Reshaping a nanobody against a bacterial ArsR-type protein

The target is a bacterial HTH arsR-type domain-containing protein.

Target sequence: MIAQYEKLFKALGDKSRLRILKMLELRPMCVCEIRYILKLSQPTVSGHLKILKEAGLVKDKKNGLWVTYSIKKDRLNNGVLNILKNLEKDSQIRKDLKLVESISREIVSRL

Starting nanobody, numbered sequentially rather than by an antibody scheme: QVQLVESGGGLVQPGRSLRLSCAASGYSDPFPVMAWYRQAPGKQRELVASIFIDGITVYADSVKGRFTISRDNGKNTVYLQMNSLKPEDTAVYYCNVNARRYWGQGTQVTVSS

Folding the sequences together gives this model.
Amino acid sequence: MIAQYEKLFKALGDKSRLRILKMLELRPMCVCEIRYILKLSQPTVSGHLKILKEAGLVKDKKNGLWVTYSIKKDRLNNGVLNILKNLEKDSQIRKDLKLVESISREIVSRL
Amino acid sequence: QVQLVESGGGLVQPGRSLRLSCAASGYSDPFPVMAWYRQAPGKQRELVASIFIDGITVYADSVKGRFTISRDNGKNTVYLQMNSLKPEDTAVYYCNVNARRYWGQGTQVTVSS
């Protein structure tokens, strides 16, 4: 129990991972979309997603040739997302979320 | 509240050109991405071209070199110049902004001899 909570809070202690969580609240996303918005390399984004997955915050699903990530929905994670609610006022988060609504895997995978 | 109005479709012979336009209204800021999709009878809707607010463009392989996407951010309008049209380009062409959320009604393009 305590070890899982330690992983959870360590996973939340990063600006990029907080941005990823707020983006995934809107919809499932592929690594290509996340890296486009964060402007980080694929290995860096994949590492963040691994940390979030190991902390129990996100899950992945294989859809043919691509993998999508989504929030893992449970009582604990709903509480975490409530704590993070005021991040919706942050200027970087607002910019990120506008891009989430504007792009798709089909568009950014061809970049 | 966003409304998309497509125009410029029609019936043309192979090798000819058409220019599609799509004006977006009901939103004052330029969209980060504007795109054209098409759907032929019995097929799934597919991306044709997209253009980002900074001018970066993406094209489907089947239209590269023949089609050119452009935008006028002051008018919130996206264009598709379609040159060297082929019968396989026959489809309903749809304007899109804000990913799959805002779609026009479509404009028919028919390429037939």

All structures and binding changes described here are computed predictions, not experimental observations.

The first mutant, Y27N/F52L/N98D/R101N, is likely a setback relative to the starting design, our initial baseline. Binder Phe52, in CDR2, originally rests against target Tyr36, Ile107 and Leu111, and binder Asn98 against target Glu101, while the other two positions make little contact. Leucine may cover that hydrophobic patch less well, but the mutant cannot be placed reliably on the target, and no single replacement can be blamed.

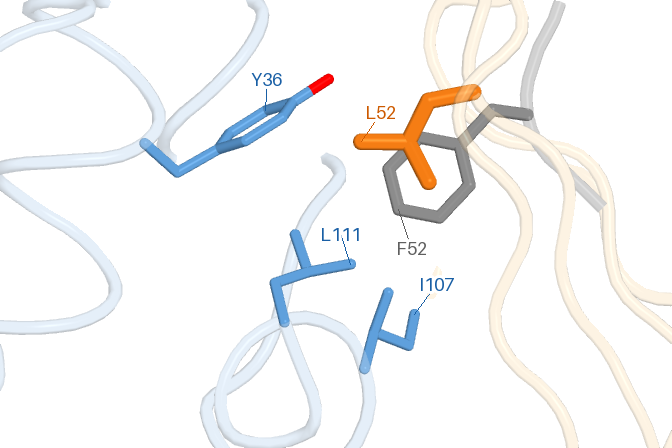
F52L beside target Tyr36, Ile107 and Leu111, with the old side chain gray, the new one orange and target residues blue. Dashes in these pictures mark polar contacts in a single prediction; a bond that most other predictions lack is treated as absent in the text.

D29Y/S50T/F52L/R100Y is expected to weaken the complex. It removes the Phe52 ring and the charge that lets binder Asp29 form a salt bridge with target Lys98, and it enlarges binder Ser50 beside target Ile107. Any of these could matter, and no dependable structure emerges to separate them.

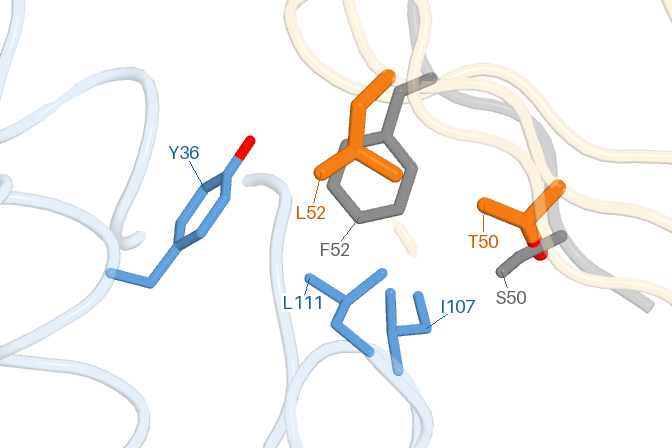
F52L and S50T with target Tyr36, Ile107 and Leu111.

According to the structural model, V33I decreases binding. Binder Val33, in CDR1, lies against target Ser102, and with isoleucine the binding geometry becomes uncertain. The extra carbon may be awkward in this particular background, though the contacts do not show why.

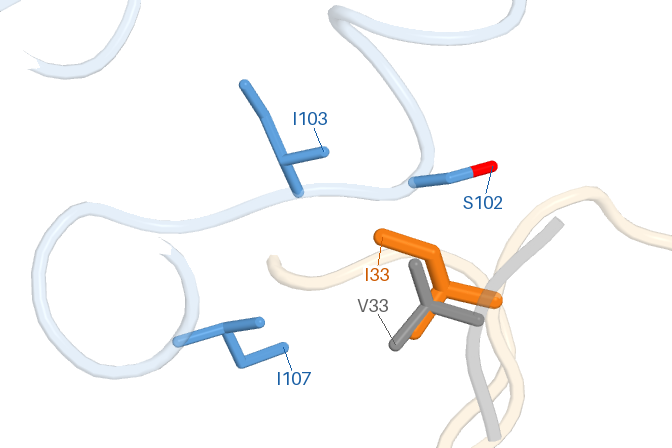
V33I with target Ser102, Ile103 and Ile107.

For P32T/Y59T/N98H/A99Y, the predicted consequence is a loss of binding. In the baseline, binder Pro32 meets target Lys98 and Ser102, and binder Ala99 shares a backbone hydrogen bond with target Glu101. Changing CDR1 and CDR3 together may disturb this arrangement, but the new contacts are unresolved.

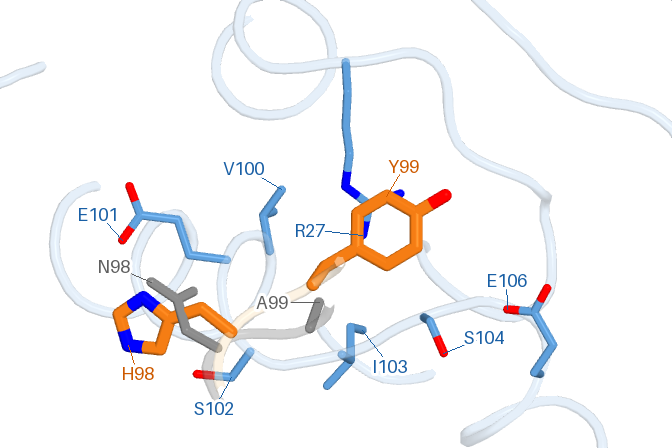
A99Y and N98H near target Arg27 and the stretch from Val100 to Ser104.

Carrying N98S, the binder is predicted to attach about as firmly as before. Binder Asn98 leans on target Glu101, whereas serine hydrogen-bonds to that residue's backbone. This looks like an even trade, and the baseline keeps asparagine.

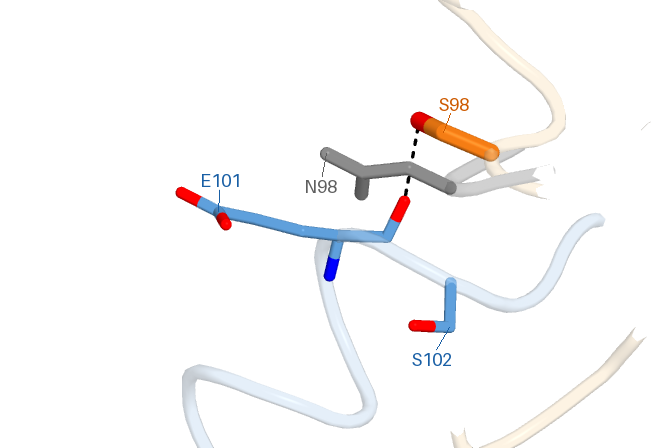
N98S with target Glu101 and Ser102.

S50Q/F52L/Y59Q/N98K is likely a step backward. Binder Ser50 and Phe52 both contact target Ile107, so a longer polar side chain and a lost ring could make a poorer match for this nonpolar surface. That remains an inference, since the mutant has no trustworthy placement.

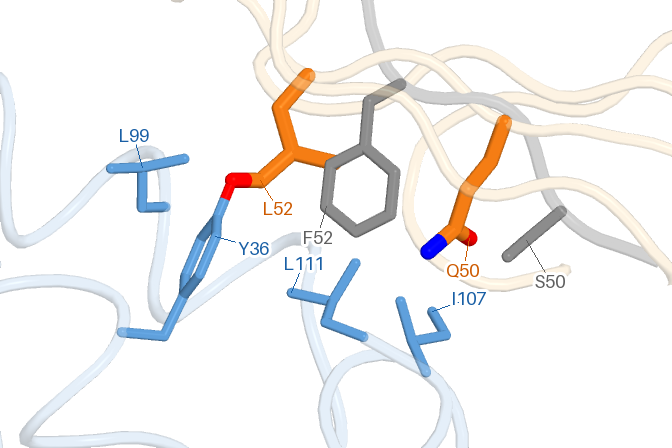
F52L and S50Q with target Tyr36, Leu99, Ile107 and Leu111.

S50A is expected to strengthen the complex, and it becomes the baseline. Both serine and alanine sit against target Ile107, but alanine has no hydroxyl. Burying a hydroxyl without a hydrogen-bond partner is costly, so a small nonpolar group probably suits this spot better. Elsewhere, binder Asn98 eases away from target Glu101.

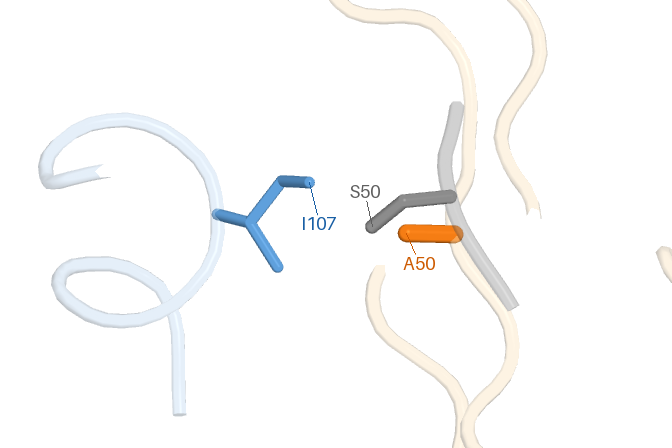
S50A with target Ile107.

In the model, N98Q leaves binding essentially unaffected. Binder Asn98 now only grazes target Glu101 and Ser102, and the longer glutamine restores packing against Glu101. An added contact need not bring an advantage, and this replacement is not kept.

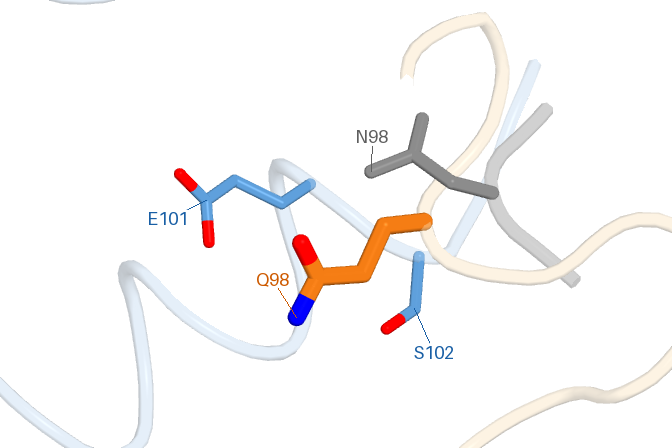
N98Q with target Glu101 and Ser102.

N98G makes no real difference to predicted complex formation, so the baseline stands. Glycine, like asparagine, just brushes target Glu101 and Ser102, suggesting that the side chain is dispensable. Binder Arg100 also leaves the like-charged target Arg27 and gains a salt bridge with target Glu106, with no evident net benefit.

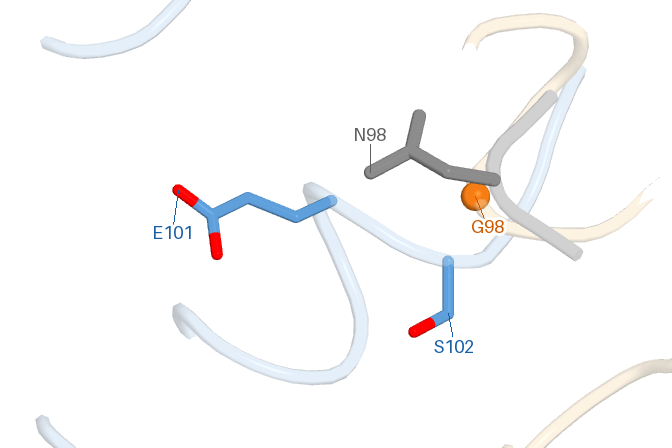
N98G with target Glu101 and Ser102.

With F52Y, the binder is predicted to attach far less firmly. Binder Phe52 nestles among target Tyr36, Ile107 and Leu111, and adding just a hydroxyl leaves no convincing bound arrangement. The site probably lacks the room or the polar partner that this group needs. As a lone replacement, it shows directly how sensitive the position is.

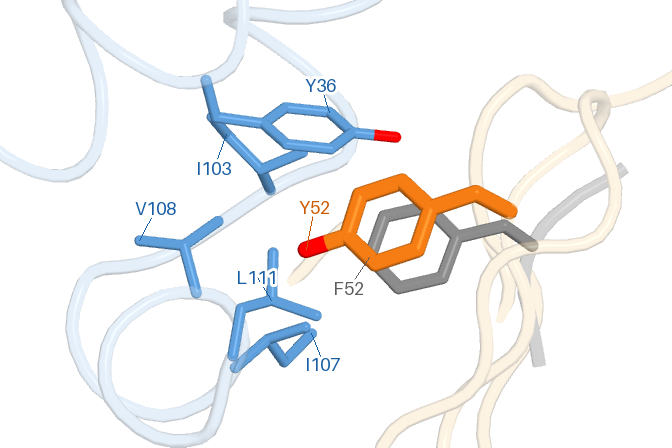
F52Y among target Tyr36, Ile103, Ile107, Val108 and Leu111.

D29E/F52Y/Y59D/R100D is likely a major setback. An acid in place of binder Arg100 might seem a good match for nearby target Arg27, as might one at binder position 59 near target Arg110, but no reliable complex supports either pairing. F52Y could account for the loss alone, so the other replacements remain unjudged.

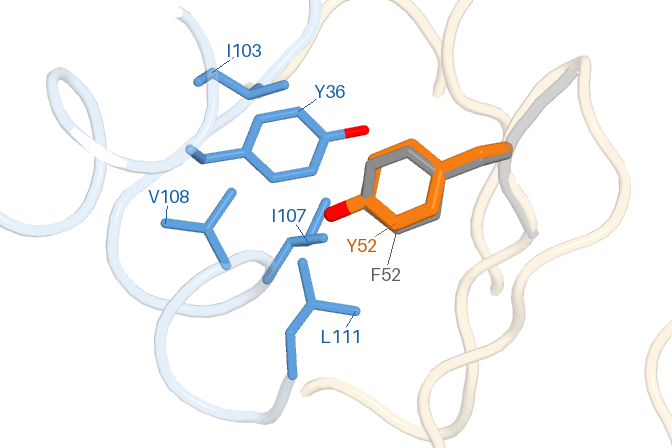
F52Y, with the mutant overlaid on the earlier design's pose, among target Tyr36, Ile103, Ile107, Val108 and Leu111.

According to the structural model, V33I/Y59F/N98K/A99R increases binding, and all four replacements join S50A in the baseline. Binder Val33 by now contacts target Ile107, and isoleucine reaches Ile103 as well. Binder Lys98 forms a salt bridge with target Glu101, while binder Phe59, like the tyrosine before it, hardly meets target Arg110.

The broadest change is at binder position 99. Where alanine rests on target Ile103, arginine lies along target Arg27, Ser102, Ile103 and Ser104 and makes hydrogen bonds with the backbone of Glu101, Ser102 and Ile103. These contacts may outweigh its repulsion from Arg27, although the credit cannot be divided. Notice that V33I, unfavorable alone in the starting design, is accommodated in this new company.

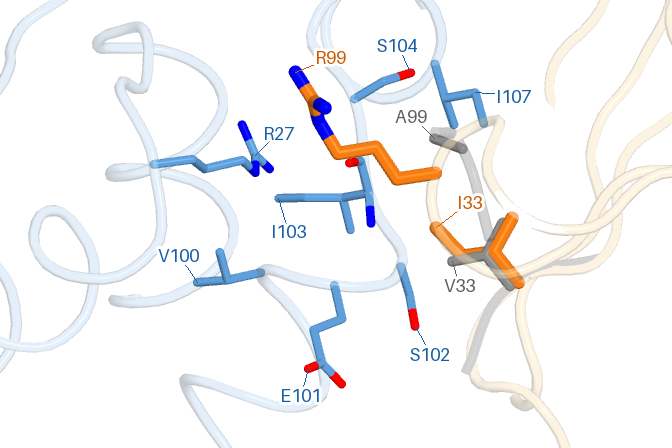
A99R and V33I with target Arg27, Val100 through Ser104, and Ile107.

V58T is expected to weaken the complex greatly. Binder Val58 lies against target Arg110 and Leu111, whereas threonine contacts Ile107 instead. The two side chains have similar shapes, so the likely problem is a hydroxyl where a methyl made nonpolar contact. Binder Pro32 also loses touch with target Leu99, and binder Arg99 loses its backbone hydrogen bond to target Ser102.

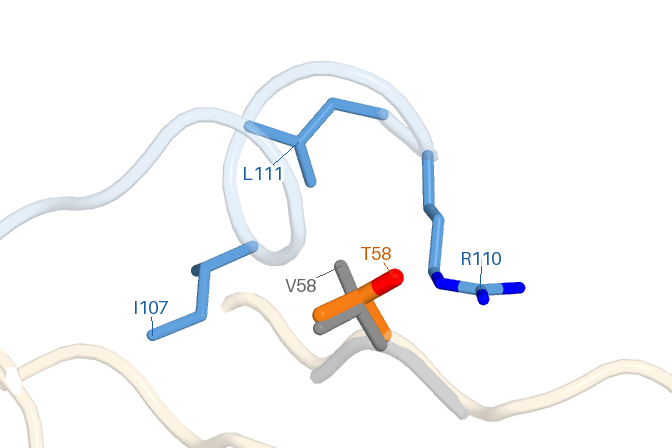
V58T with target Ile107, Arg110 and Leu111.

For K98G, the computed result is no appreciable change in binding, and lysine stays. The salt bridge to target Glu101 gives way to glancing contact with Glu101 and Ser102, and binder Pro32 again parts from target Leu99. Salt bridges often add little because water competes for both charges, which may be the case here.

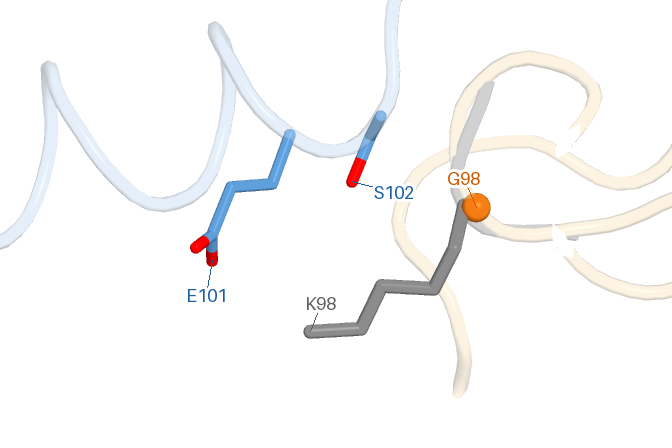
K98G with target Glu101 and Ser102.

Carrying F52L/I56V/F59V/R99W, the binder is predicted to hold the target much more loosely. Binder Ile56 and Phe59 are peripheral, but Phe52 covers the hydrophobic patch and Arg99 runs along the target loop at Ile103 and Ser104. Altering both of these larger contacts plausibly explains why no clear binding mode remains.

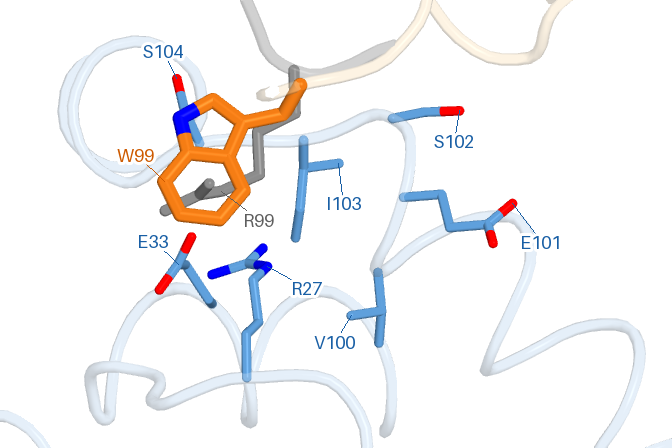
R99W with target Arg27, Glu33 and Val100 through Ser104.

D29E is likely a wash and is not carried forward. Either acid forms a salt bridge with target Lys98, so the extra length seems unimportant. Binder Pro32 and Arg99 lose the same contacts as with V58T, which suggests that the earlier penalty arises mainly at position 58 itself.

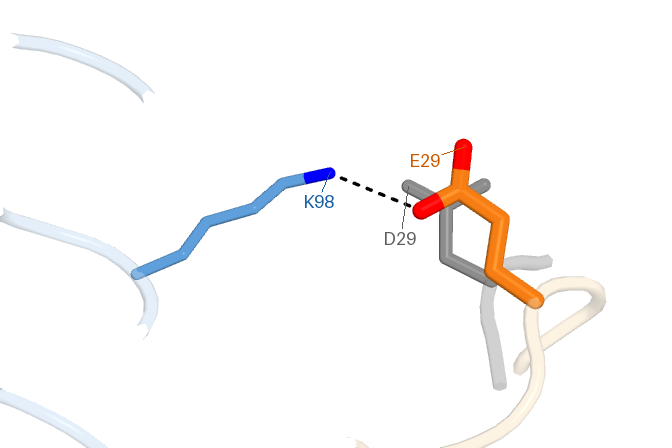
D29E with target Lys98.

P32Y is expected to strengthen the complex greatly, and it becomes the baseline. Binder Pro32 touches target Leu99 and Ser102. Tyrosine keeps both contacts, extends to target Tyr36 and Ile103, and hydrogen-bonds to Tyr36. The ring probably fills space that proline leaves open, and here a tyrosine finds a polar partner. The gain comes even though binder Arg99 loses its backbone hydrogen bond to target Ser102.

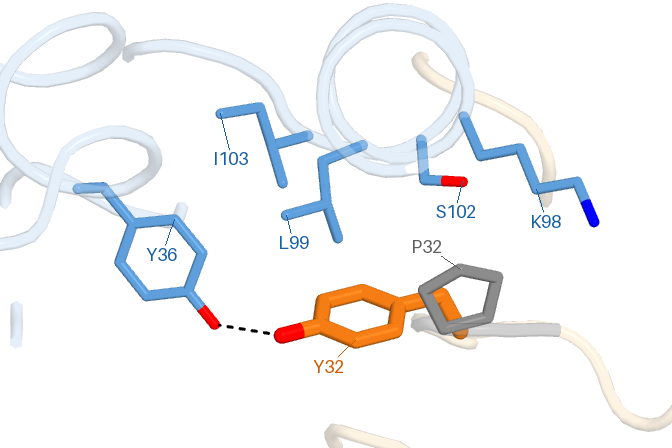
P32Y with target Tyr36, Lys98, Leu99, Ser102 and Ile103.

The best design overall carries P32Y/V33I/S50A/Y59F/N98K/A99R. Its interface is modelled with confidence, and it is predicted to bind far better than the starting nanobody.

Final sequence: QVQLVESGGGLVQPGRSLRLSCAASGYSDPFYIMAWYRQAPGKQRELVAAIFIDGITVFADSVKGRFTISRDNGKNTVYLQMNSLKPEDTAVYYCNVKRRRYWGQGTQVTVSS

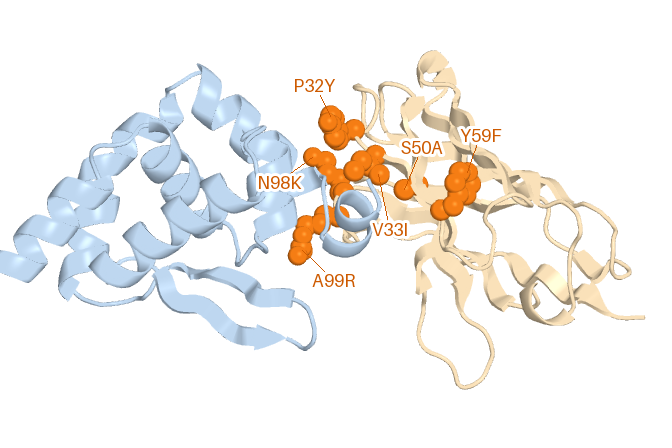
The whole final complex, with the target pale blue, the binder pale orange and side chains that differ from the start as orange spheres.

The predictions favor a binder that covers target Tyr36, Ile103, Ile107 and Leu111 with closely fitting, mostly nonpolar side chains. On the binder, the clearest evidence supports tyrosine at 32 for packing and a hydrogen bond, a small alanine at 50, phenylalanine at 52 and valine at 58. Binder Ile33 and Arg99 extend the interface along the target loop, though their benefit is seen only as part of a group. Framework Leu47, never varied, contacts target Glu106, Ile107 and Arg110.

Binder position 98 tolerates quite different side chains, and position 29 accepts either acid, so adjusting these polar contacts offers little predicted return. The main thing to avoid is a hydroxyl at binder position 50, 52 or 58, where it faces the hydrophobic patch. Leucine at 52 is also suspect, although it is only tried alongside other replacements.